# Editing a nanobody against a bacterial TIR domain

A protein surface that mixes exposed tryptophans with histidine, asparagine and arginine poses an awkward chemical problem. Its broad rings offer area to bury, but each polar group that loses its water needs a new partner at the right distance and angle. The nanobody described here faced such a site, formed mostly from loops and helices, on a TIR domain-containing protein from Alphaproteobacteria. All structures and outcomes were computed, and binding was never measured.

Target sequence: MAYHVFVSHGWHDRWIARQFARAIRHDAGAEPIVDIFDVKKGDRIDDRIRELLPKCEELVALITPWSVTRNWVWNEIGAAWILDKRIVAVLYGVTLAEIDVEKGGRACLTSRNVVLLDEFDDYVAELAERVKGVS

Starting nanobody sequence: EVQLVESGGGLVQAGGSLRLSCAASGFTVSTYIMDWYRQAPGKQRVVVASIYSSGLIPYSNSVKGRFTISRDNAKNTVYLQMNSLKPEDTAVYYCAAVEDDDDDPPEPVYWGQGTQVTVSS

Predicted structure:
């Protein structure tokens, strides 16, 4: 597969992330790399980021009430930003204003790279055009 | 030995209320993330509410405003107050404990056996 999308999510949001991965693969023709790893003592998020994120064209981060306050989510977004990857934040159950309050207006995220849940089909359609442009 | 024992489930009419309890032994609930999950017939188990050791309390959109999670450290017990119940809330409800590590995604390490909640229309 030519176009890889890193799907960043927490364990609490696994089901939602699977639905997004299905749409990315089947509706956009991209290859999702879902951040499903065994949360075992030997496996760390930063090890998976260092291995997988450089191989992806973009990162999609699922921002929810369970993930918005966690350091690991923002570490993944920051890594994608440093690597100059396209970053898309999908908001589910939280608002951009709530993110600004919690994280002090993170420089990596603006209204231009944020997708609300009801806009997800539009994101997938745009992704499909990016996938066509790569091949 | 670690145990989580849910209680308080039952049959209730739509619009009614139930209070679920999760009594823990073998560990201290205040040092863990304590979750309530539910599993409707034929569906996957999904989280509906959590209470973090810090006191942070996230809810799913489907229950926000209707359900309240709380913790009684003296009784080592977590509660889920469920108000304005709907038939869609019919499920087996599970209590779970998650190690609270801010640098890694949490995953439950202990599960209860579940308590049935049935909401009739």
């Amino acid at each position: 597969m030519a176009y890889h999308v890193f799907v960043s999510h927490g364990w609490h949001d696994r089901w939602i992330a699977r639905q997004f991965a299905r749409a990315i693969r089947h509706d956009a023709g991209a290859e999702p790399i879902v951040d499903i790893f065994d949360v075992k003592k030997g496996d760390r998020i930063d090890d998976r980021i260092r291995e997988l994120l450089p191989k992806c064209e973009e990162l999609v981060a699922l921002i929810t009430p369970w993930s918005v306050t966690r350091n690991w989510v923002w570490n993944e977004i920051g890594a994608a930003w440093i690597l100059d990857k396209r970053i898309v934040a999908v908001l589910y159950g939280v608002t951009l204003a709530e993110i600004d309050v919690e994280k002090g207006g993170r420089a990596c995220l603006t209204s231009r790279n944020v997708v609300l849940l009801d806009e997800f089909d539009d994101y997938v359609a745009e992704l499909a055009e990016r996938v066509k442009g790569v091949s | 030995e670690v145990q989580l024992v849910e209680s308080g489930g039952g049959l209730v009419q739509a619009g009614g209320s139930l209070r679920l309890s999760c009594a823990a032994s073998g560990f201290t609930v205040s040092t863990y993330i304590m979750d309530w999950y539910r599993q409707a017939p034929g569906k996957q188990r999904v989280v509906v509410a959590s209470i973090y050791s810090s006191g942070l309390i996230p809810y799913s959109n489907s229950v926000k405003g209707r359900f309240t999670i709380s913790r009684d450290n003296a009784k080592n017990t977590v509660y889920l107050q469920m108000n304005s119940l709907k038939p869609e809330d019919t499920a087996v409800y599970y209590c779970a404990a998650v190690e609270d590590d801010d640098d890694d995604p949490p995953e439950p390490v202990y599960w209860g056996q579940g308590t049935q909640v049935t909401v009739s229309s």

Residues are numbered sequentially along each chain, without an antibody numbering scheme. In the starting model, the binder's framework lay against target W11, H12, W15 and W66. CDR1 reached target H12, CDR2 met target P65, W66 and R70, and the acidic CDR3 stretched from target W11 to R70, N71 and W72. Each design was compared with the baseline, the best design up to that point, which at first was the starting nanobody.

## D35T

The CDR1 edit D35T was computed to be unfavorable. Binder D35 had formed a hydrogen bond with target H12, and with threonine there the nanobody could not be placed reliably. Threonine is neutral and holds its oxygen closer to the backbone, so it may have fallen short of the histidine. The baseline kept D35.

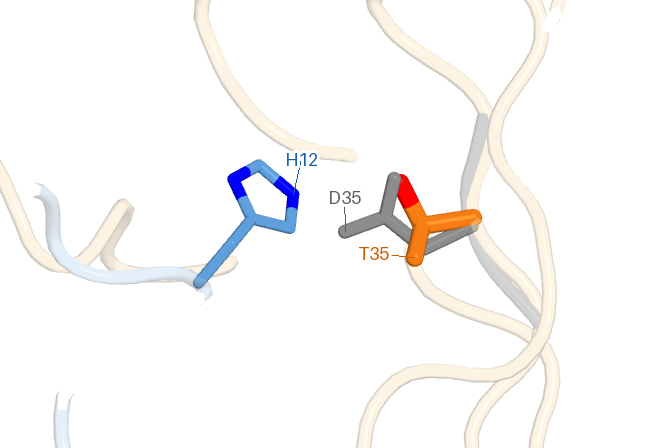
D35T laid onto the baseline pose near target H12, with the old side chain in gray, the new one in orange and target residues in blue. Here and below, any dashes link polar atoms that lie close in one sampled model; the text follows the consensus of the predictions, so the two can differ.

## D100S

D100S, in CDR3, gave an unfavorable prediction and was set aside. The aspartate had made a salt bridge with target R70, whereas the serine design had no dependable bound arrangement. A short, neutral hydroxyl probably could not replace the attraction between a carboxylate and the arginine's positive charge.

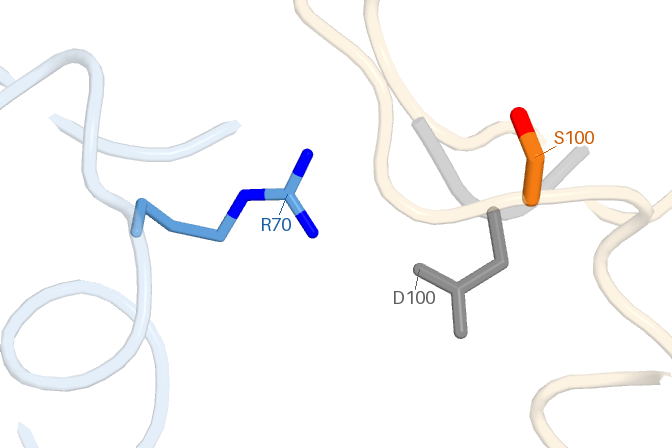
The binder edit D100S beside target R70.

## D103N

Exchanging an acid for its amide with D103N was computed to be unfavorable. This CDR3 aspartate had only grazed target I45, N71 and W72, yet the edited complex was too uncertain to interpret. Those faint contacts did not explain the result, although the similar shapes of the two residues suggested a role for charge or hydrogen bonding. Binder D103 stayed.

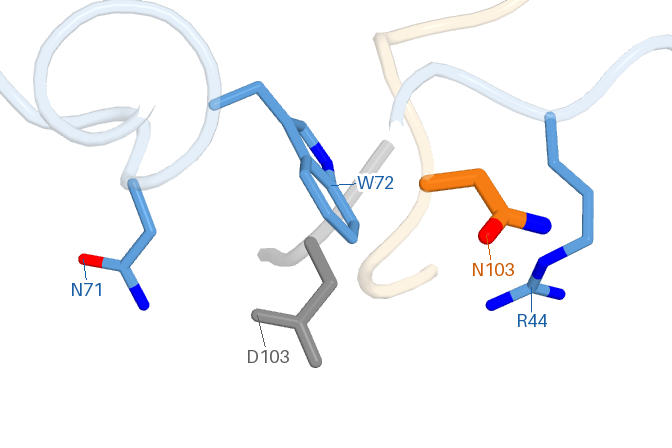
D103N on the binder, with target R44, N71 and W72.

## D102W

The design carrying D102W in CDR3 came out as unfavorable in the computation. Binder D102 had rested against target R70, paired with its charge and hydrogen-bonded to target N71. No trustworthy placement emerged with tryptophan, whose large ring may have been hard to fit so close to the target. The edit was dropped.

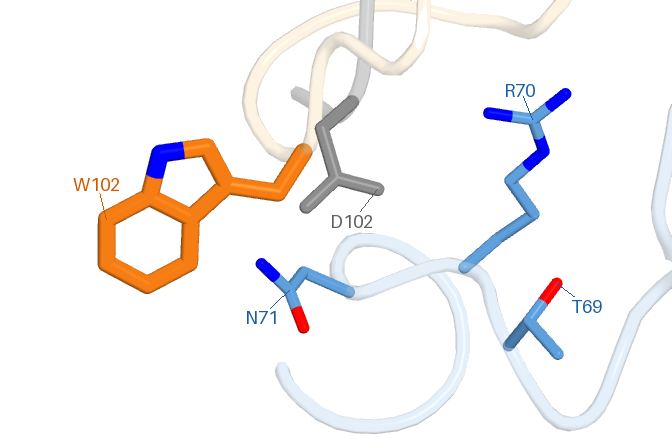
D102W on the binder, next to target T69, R70 and N71.

## Y52K

In CDR2, Y52K was computed to be unfavorable and was not kept. The tyrosine had lain against target R70, and the lysine design left the binding mode unresolved. An aromatic ring offers arginine a flat face to lean on. Lysine removed that face and added a like charge, and either change could have contributed.

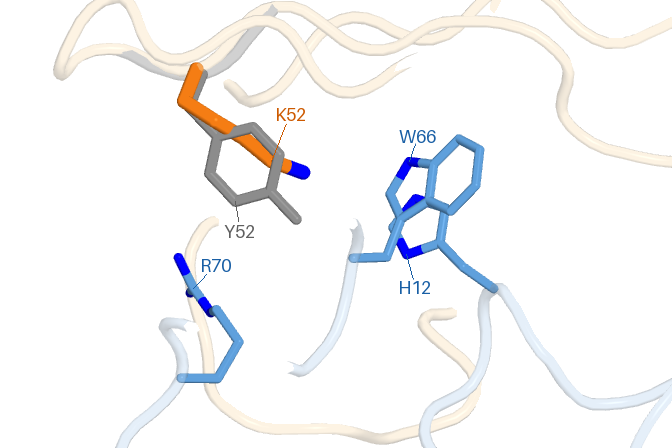
Y52K laid onto the baseline pose, with target H12, W66 and R70.

## D102V

An unfavorable prediction followed the CDR3 edit D102V, leaving the baseline unchanged. Valine's side chain could reproduce neither the salt bridge to target R70 nor the hydrogen bond to target N71, and the nanobody's position became uncertain. Since valine is much smaller than tryptophan, bulk alone seemed an incomplete explanation at this position. The loss of a small polar group fitted both results.

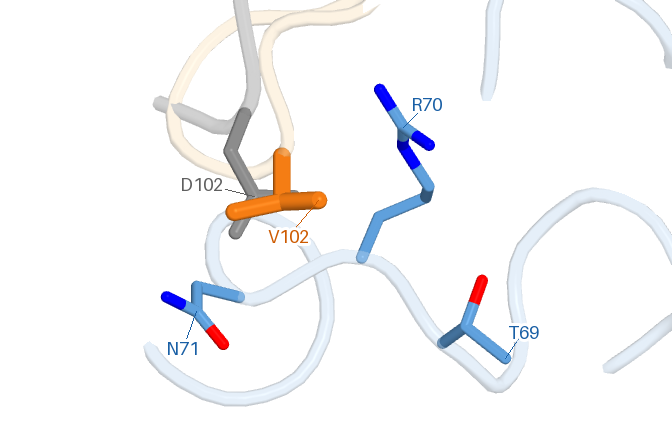
The binder edit D102V among target T69, R70 and N71.

## Y52L

Y52L was computed to be unfavorable and was discarded. Leucine replaced the CDR2 ring that had met target R70, and no reliable complex was obtained. This edit added no charge, so repulsion could not account for both it and Y52K. The more likely common cause was the missing aromatic face.

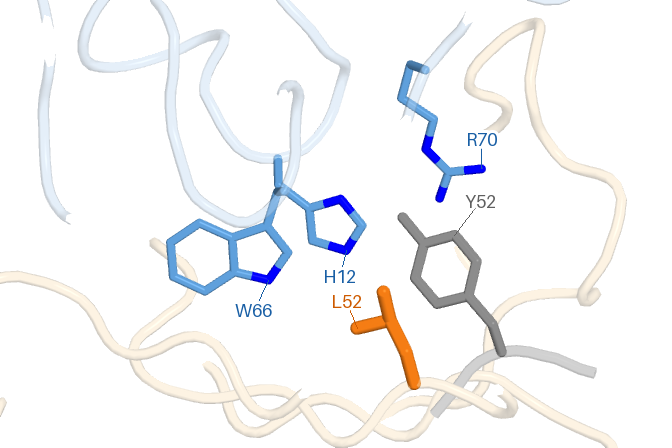
Y52L on the binder, shown with target H12, W66 and R70.

## P58M

The computed effect of P58M, in CDR2, was unfavorable. Binder P58 had nestled against target P65 and W66, while the methionine design could not be positioned with confidence. Proline restrains the backbone and presents a compact ring that sits well on tryptophan, properties that a flexible methionine probably failed to supply. The proline was retained.

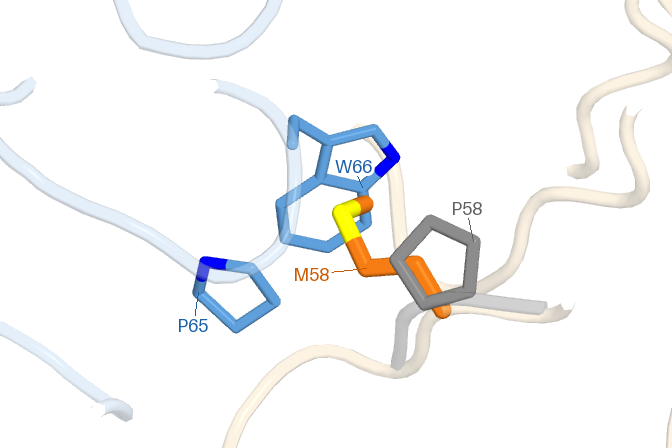
P58M laid onto the baseline pose beside target P65 and W66.

## Y52F

Removing the tyrosine hydroxyl with Y52F was computed to be favorable. Where binder Y52 had leaned on target R70, F52 lay against both W66 and R70. In CDR3, binder D102 also gained close contact with target N71 and a hydrogen bond to its backbone.

Taken with the lysine and leucine designs, this suggested that the position suited an aromatic ring, and that the ring settled more easily without a hydroxyl to accommodate. The Y52F design became the baseline.

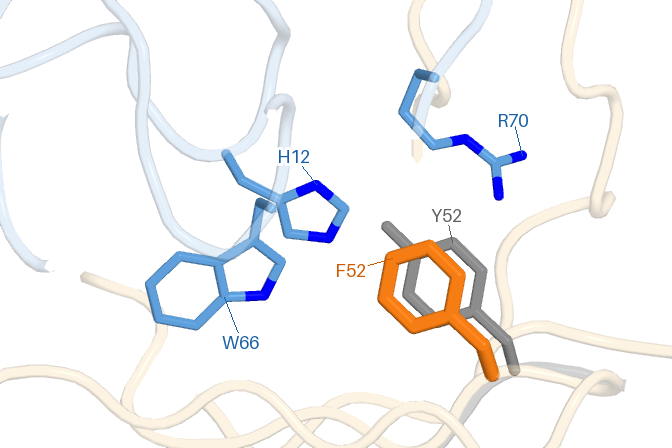
The binder edit Y52F with target H12, W66 and R70.

## D104S

D104S, in CDR3, also earned a favorable prediction. The aspartate had only skimmed target I45 and W72, and the serine merely brushed W72, so no new contact accounted for the gain. One possibility was that an unpaired charge near nonpolar side chains had carried a cost. The edit was carried forward, making the baseline Y52F/D104S.

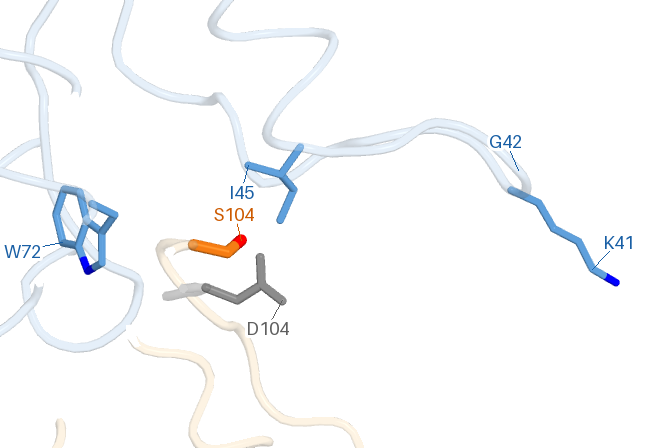
D104S on the binder, near target K41, G42, I45 and W72.

## D103R

Reversing a CDR3 charge with D103R was computed to be unfavorable. In this baseline, binder D103 formed a hydrogen bond with target N71. Arginine lost that bond and made only glancing contact with target W72, while neighboring binder D102 lost its backbone-to-backbone hydrogen bond with N71.

Because asparagine had also fared worse here, a short acidic side chain may have helped hold this stretch of the loop against the target. The aspartate was kept.

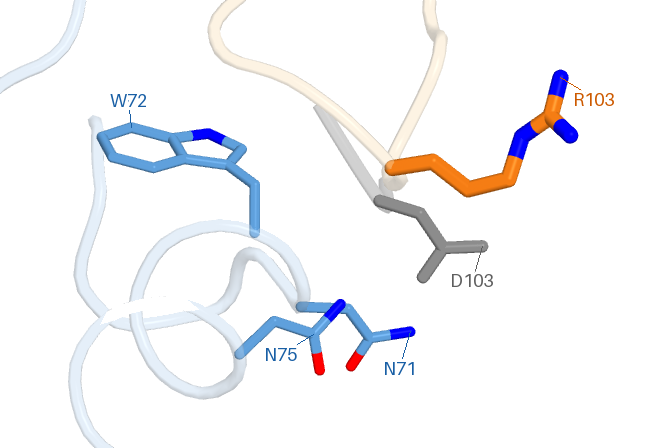
The binder edit D103R with target N71, W72 and N75.

## L56R

The CDR2 edit L56R was computed to be roughly neutral. Leucine had been at the fringe of target P65 and T69. Arginine hydrogen-bonded to the backbone of P65, lay along T69 and formed a salt bridge with target E102.

Additional contacts need not bring a net gain, and here the cost of ordering a long side chain and stripping away its water may have offset them. The baseline retained L56.

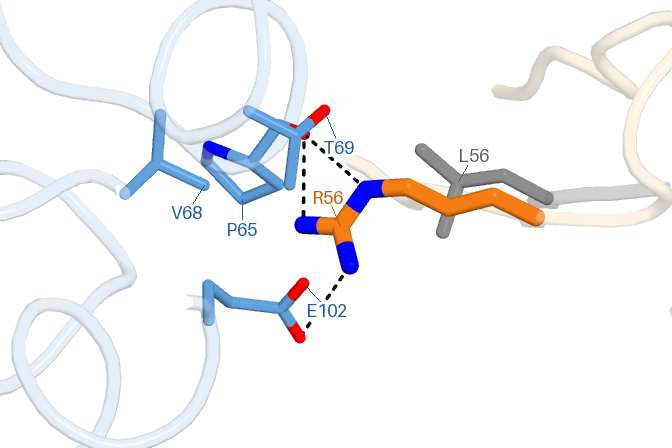
L56R on the binder, alongside target P65, V68, T69 and E102.

## P58L

P58L was computed to be strongly unfavorable and was rejected. The proline's fit against target P65 and W66 gave way to a complex with no well-defined geometry. Leucine, like methionine, is hydrophobic, so nonpolar character alone appeared insufficient at this CDR2 position. Both results pointed to proline's ring shape or its restraint of the backbone.

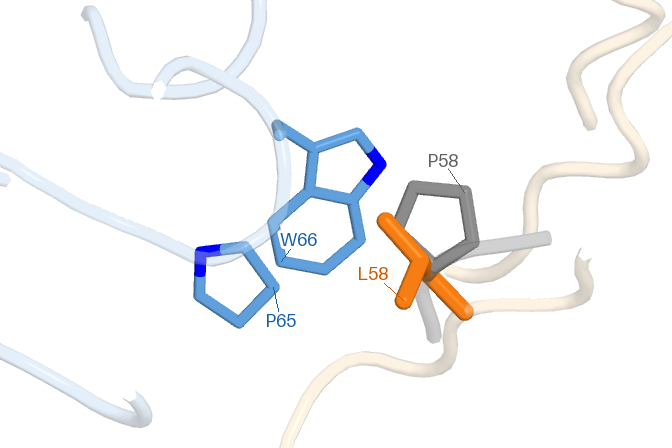
The binder edit P58L next to target P65 and W66.

## E107R

For E107R, in CDR3, the prediction was unfavorable. Glutamate had rested on target W11. Arginine preserved that contact, reached target I45 and hydrogen-bonded to the backbone of target F37. The contacts therefore did not explain the decline, and binder E107 remained in the baseline.

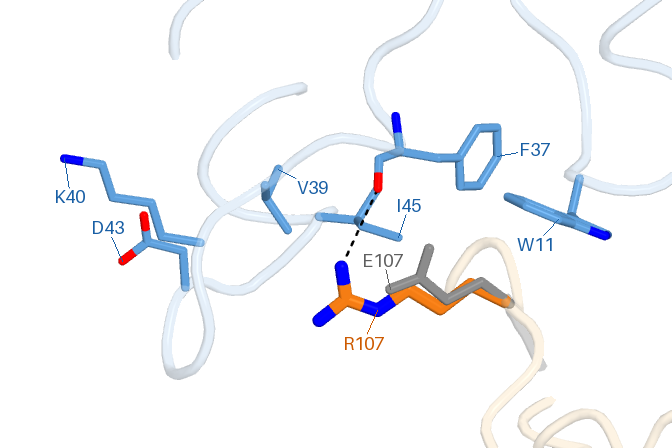
E107R on the binder, with target W11, F37, V39, K40, D43 and I45.

## D102S

Placing serine in CDR3 with D102S was computed to be favorable. The aspartate's salt bridge and close contact with target R70 disappeared, as did a hydrogen bond to the target N71 side chain. Serine kept the backbone-to-backbone hydrogen bonds with target N71 and W72, the further bond to the N71 backbone, and the snug contact with N71.

Tryptophan and valine had been tried on an earlier baseline, but all three results fitted a preference for a small polar residue that let the two backbones meet. The charge appeared dispensable, perhaps because binder D100 still paired with target R70. The baseline became Y52F/D102S/D104S.

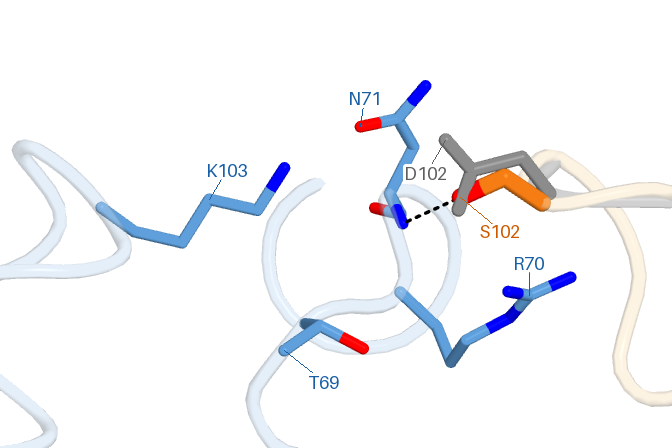
The binder edit D102S beside target T69, R70, N71 and K103.

## S50A

S50A, in CDR2, had a strongly unfavorable computed effect. Serine had both touched target W66 and hydrogen-bonded to it, and with alanine no credible placement of the nanobody remained. The two residues differ only by a hydroxyl, so that hydrogen bond was probably an important anchor. Binder S50 was kept.

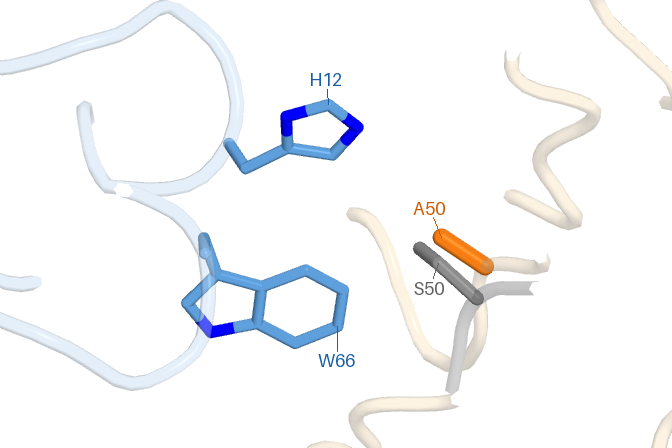
S50A on the binder, near target H12 and W66.

## D101E

Lengthening a CDR3 acid with D101E was computed to make little difference. Aspartate had been in marginal contact with target R70, while the glutamate design showed a backbone hydrogen bond to that residue. No salt bridge appeared at this position, which may be why the extra reach brought no clear benefit. The edit was not carried forward.

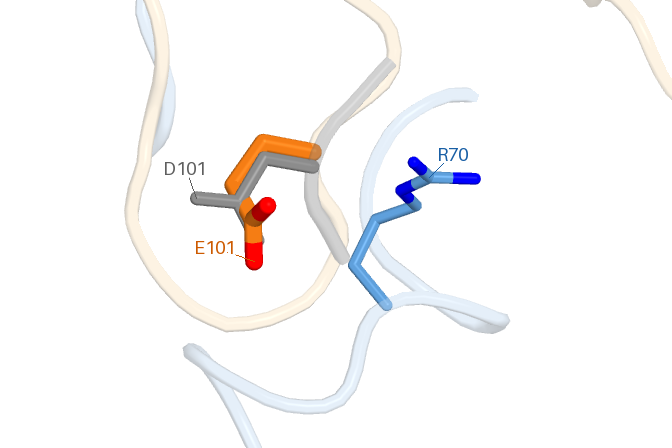
The binder edit D101E with target R70.

## Y52F/D102S/D104S

The best design overall carried Y52F/D102S/D104S and was computed to be far more favorable than the start, although its interface was predicted with only moderate confidence.

Final nanobody sequence: EVQLVESGGGLVQAGGSLRLSCAASGFTVSTYIMDWYRQAPGKQRVVVASIFSSGLIPYSNSVKGRFTISRDNAKNTVYLQMNSLKPEDTAVYYCAAVEDDSDSPPEPVYWGQGTQVTVSS

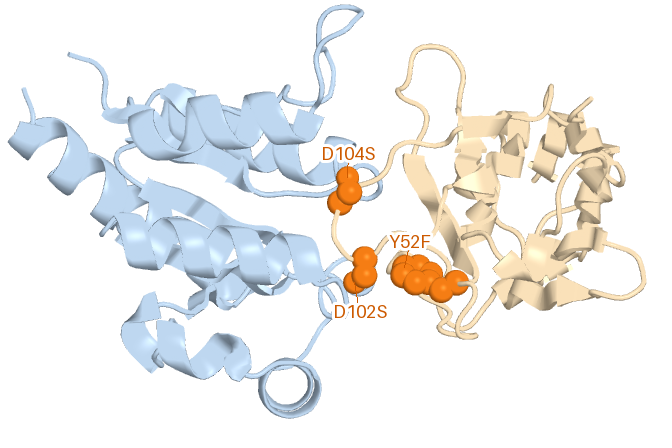
The whole final complex, with the target in pale blue, the binder in pale orange and the side chains changed by Y52F/D102S/D104S as orange spheres.

## What the predictions favored at this site

Around target P65, W66 and R70, the predictions favored a closely fitted CDR2, with a serine hydroxyl at binder position 50, a phenylalanine ring at 52 and proline at 58. The largest setbacks came from editing this patch. Elsewhere in the final model, binder Y37, E107 and P108 covered target W11, binder Q44 and V46 met target W15, and binder P105 lay against target F37 and W72. Of these binder residues, only E107 was tested.

Acidic side chains were favored where they had a specific partner: binder D35 with target H12, binder D100 with target R70, and binder D103 with target N71. Small, neutral serine was preferred at binder position 102, where the backbones paired, and at 104, where the acid had made only slight contact.

The predictions argued against removing the hydroxyl at binder position 50, the aromatic ring at 52 or the partnered acids. They also disfavored methionine or leucine at 58, bulky or branched nonpolar residues at 102, and arginine at 103 or 107. Overall, they favored compact rings against the target's flat side chains and short polar groups placed directly opposite their partners.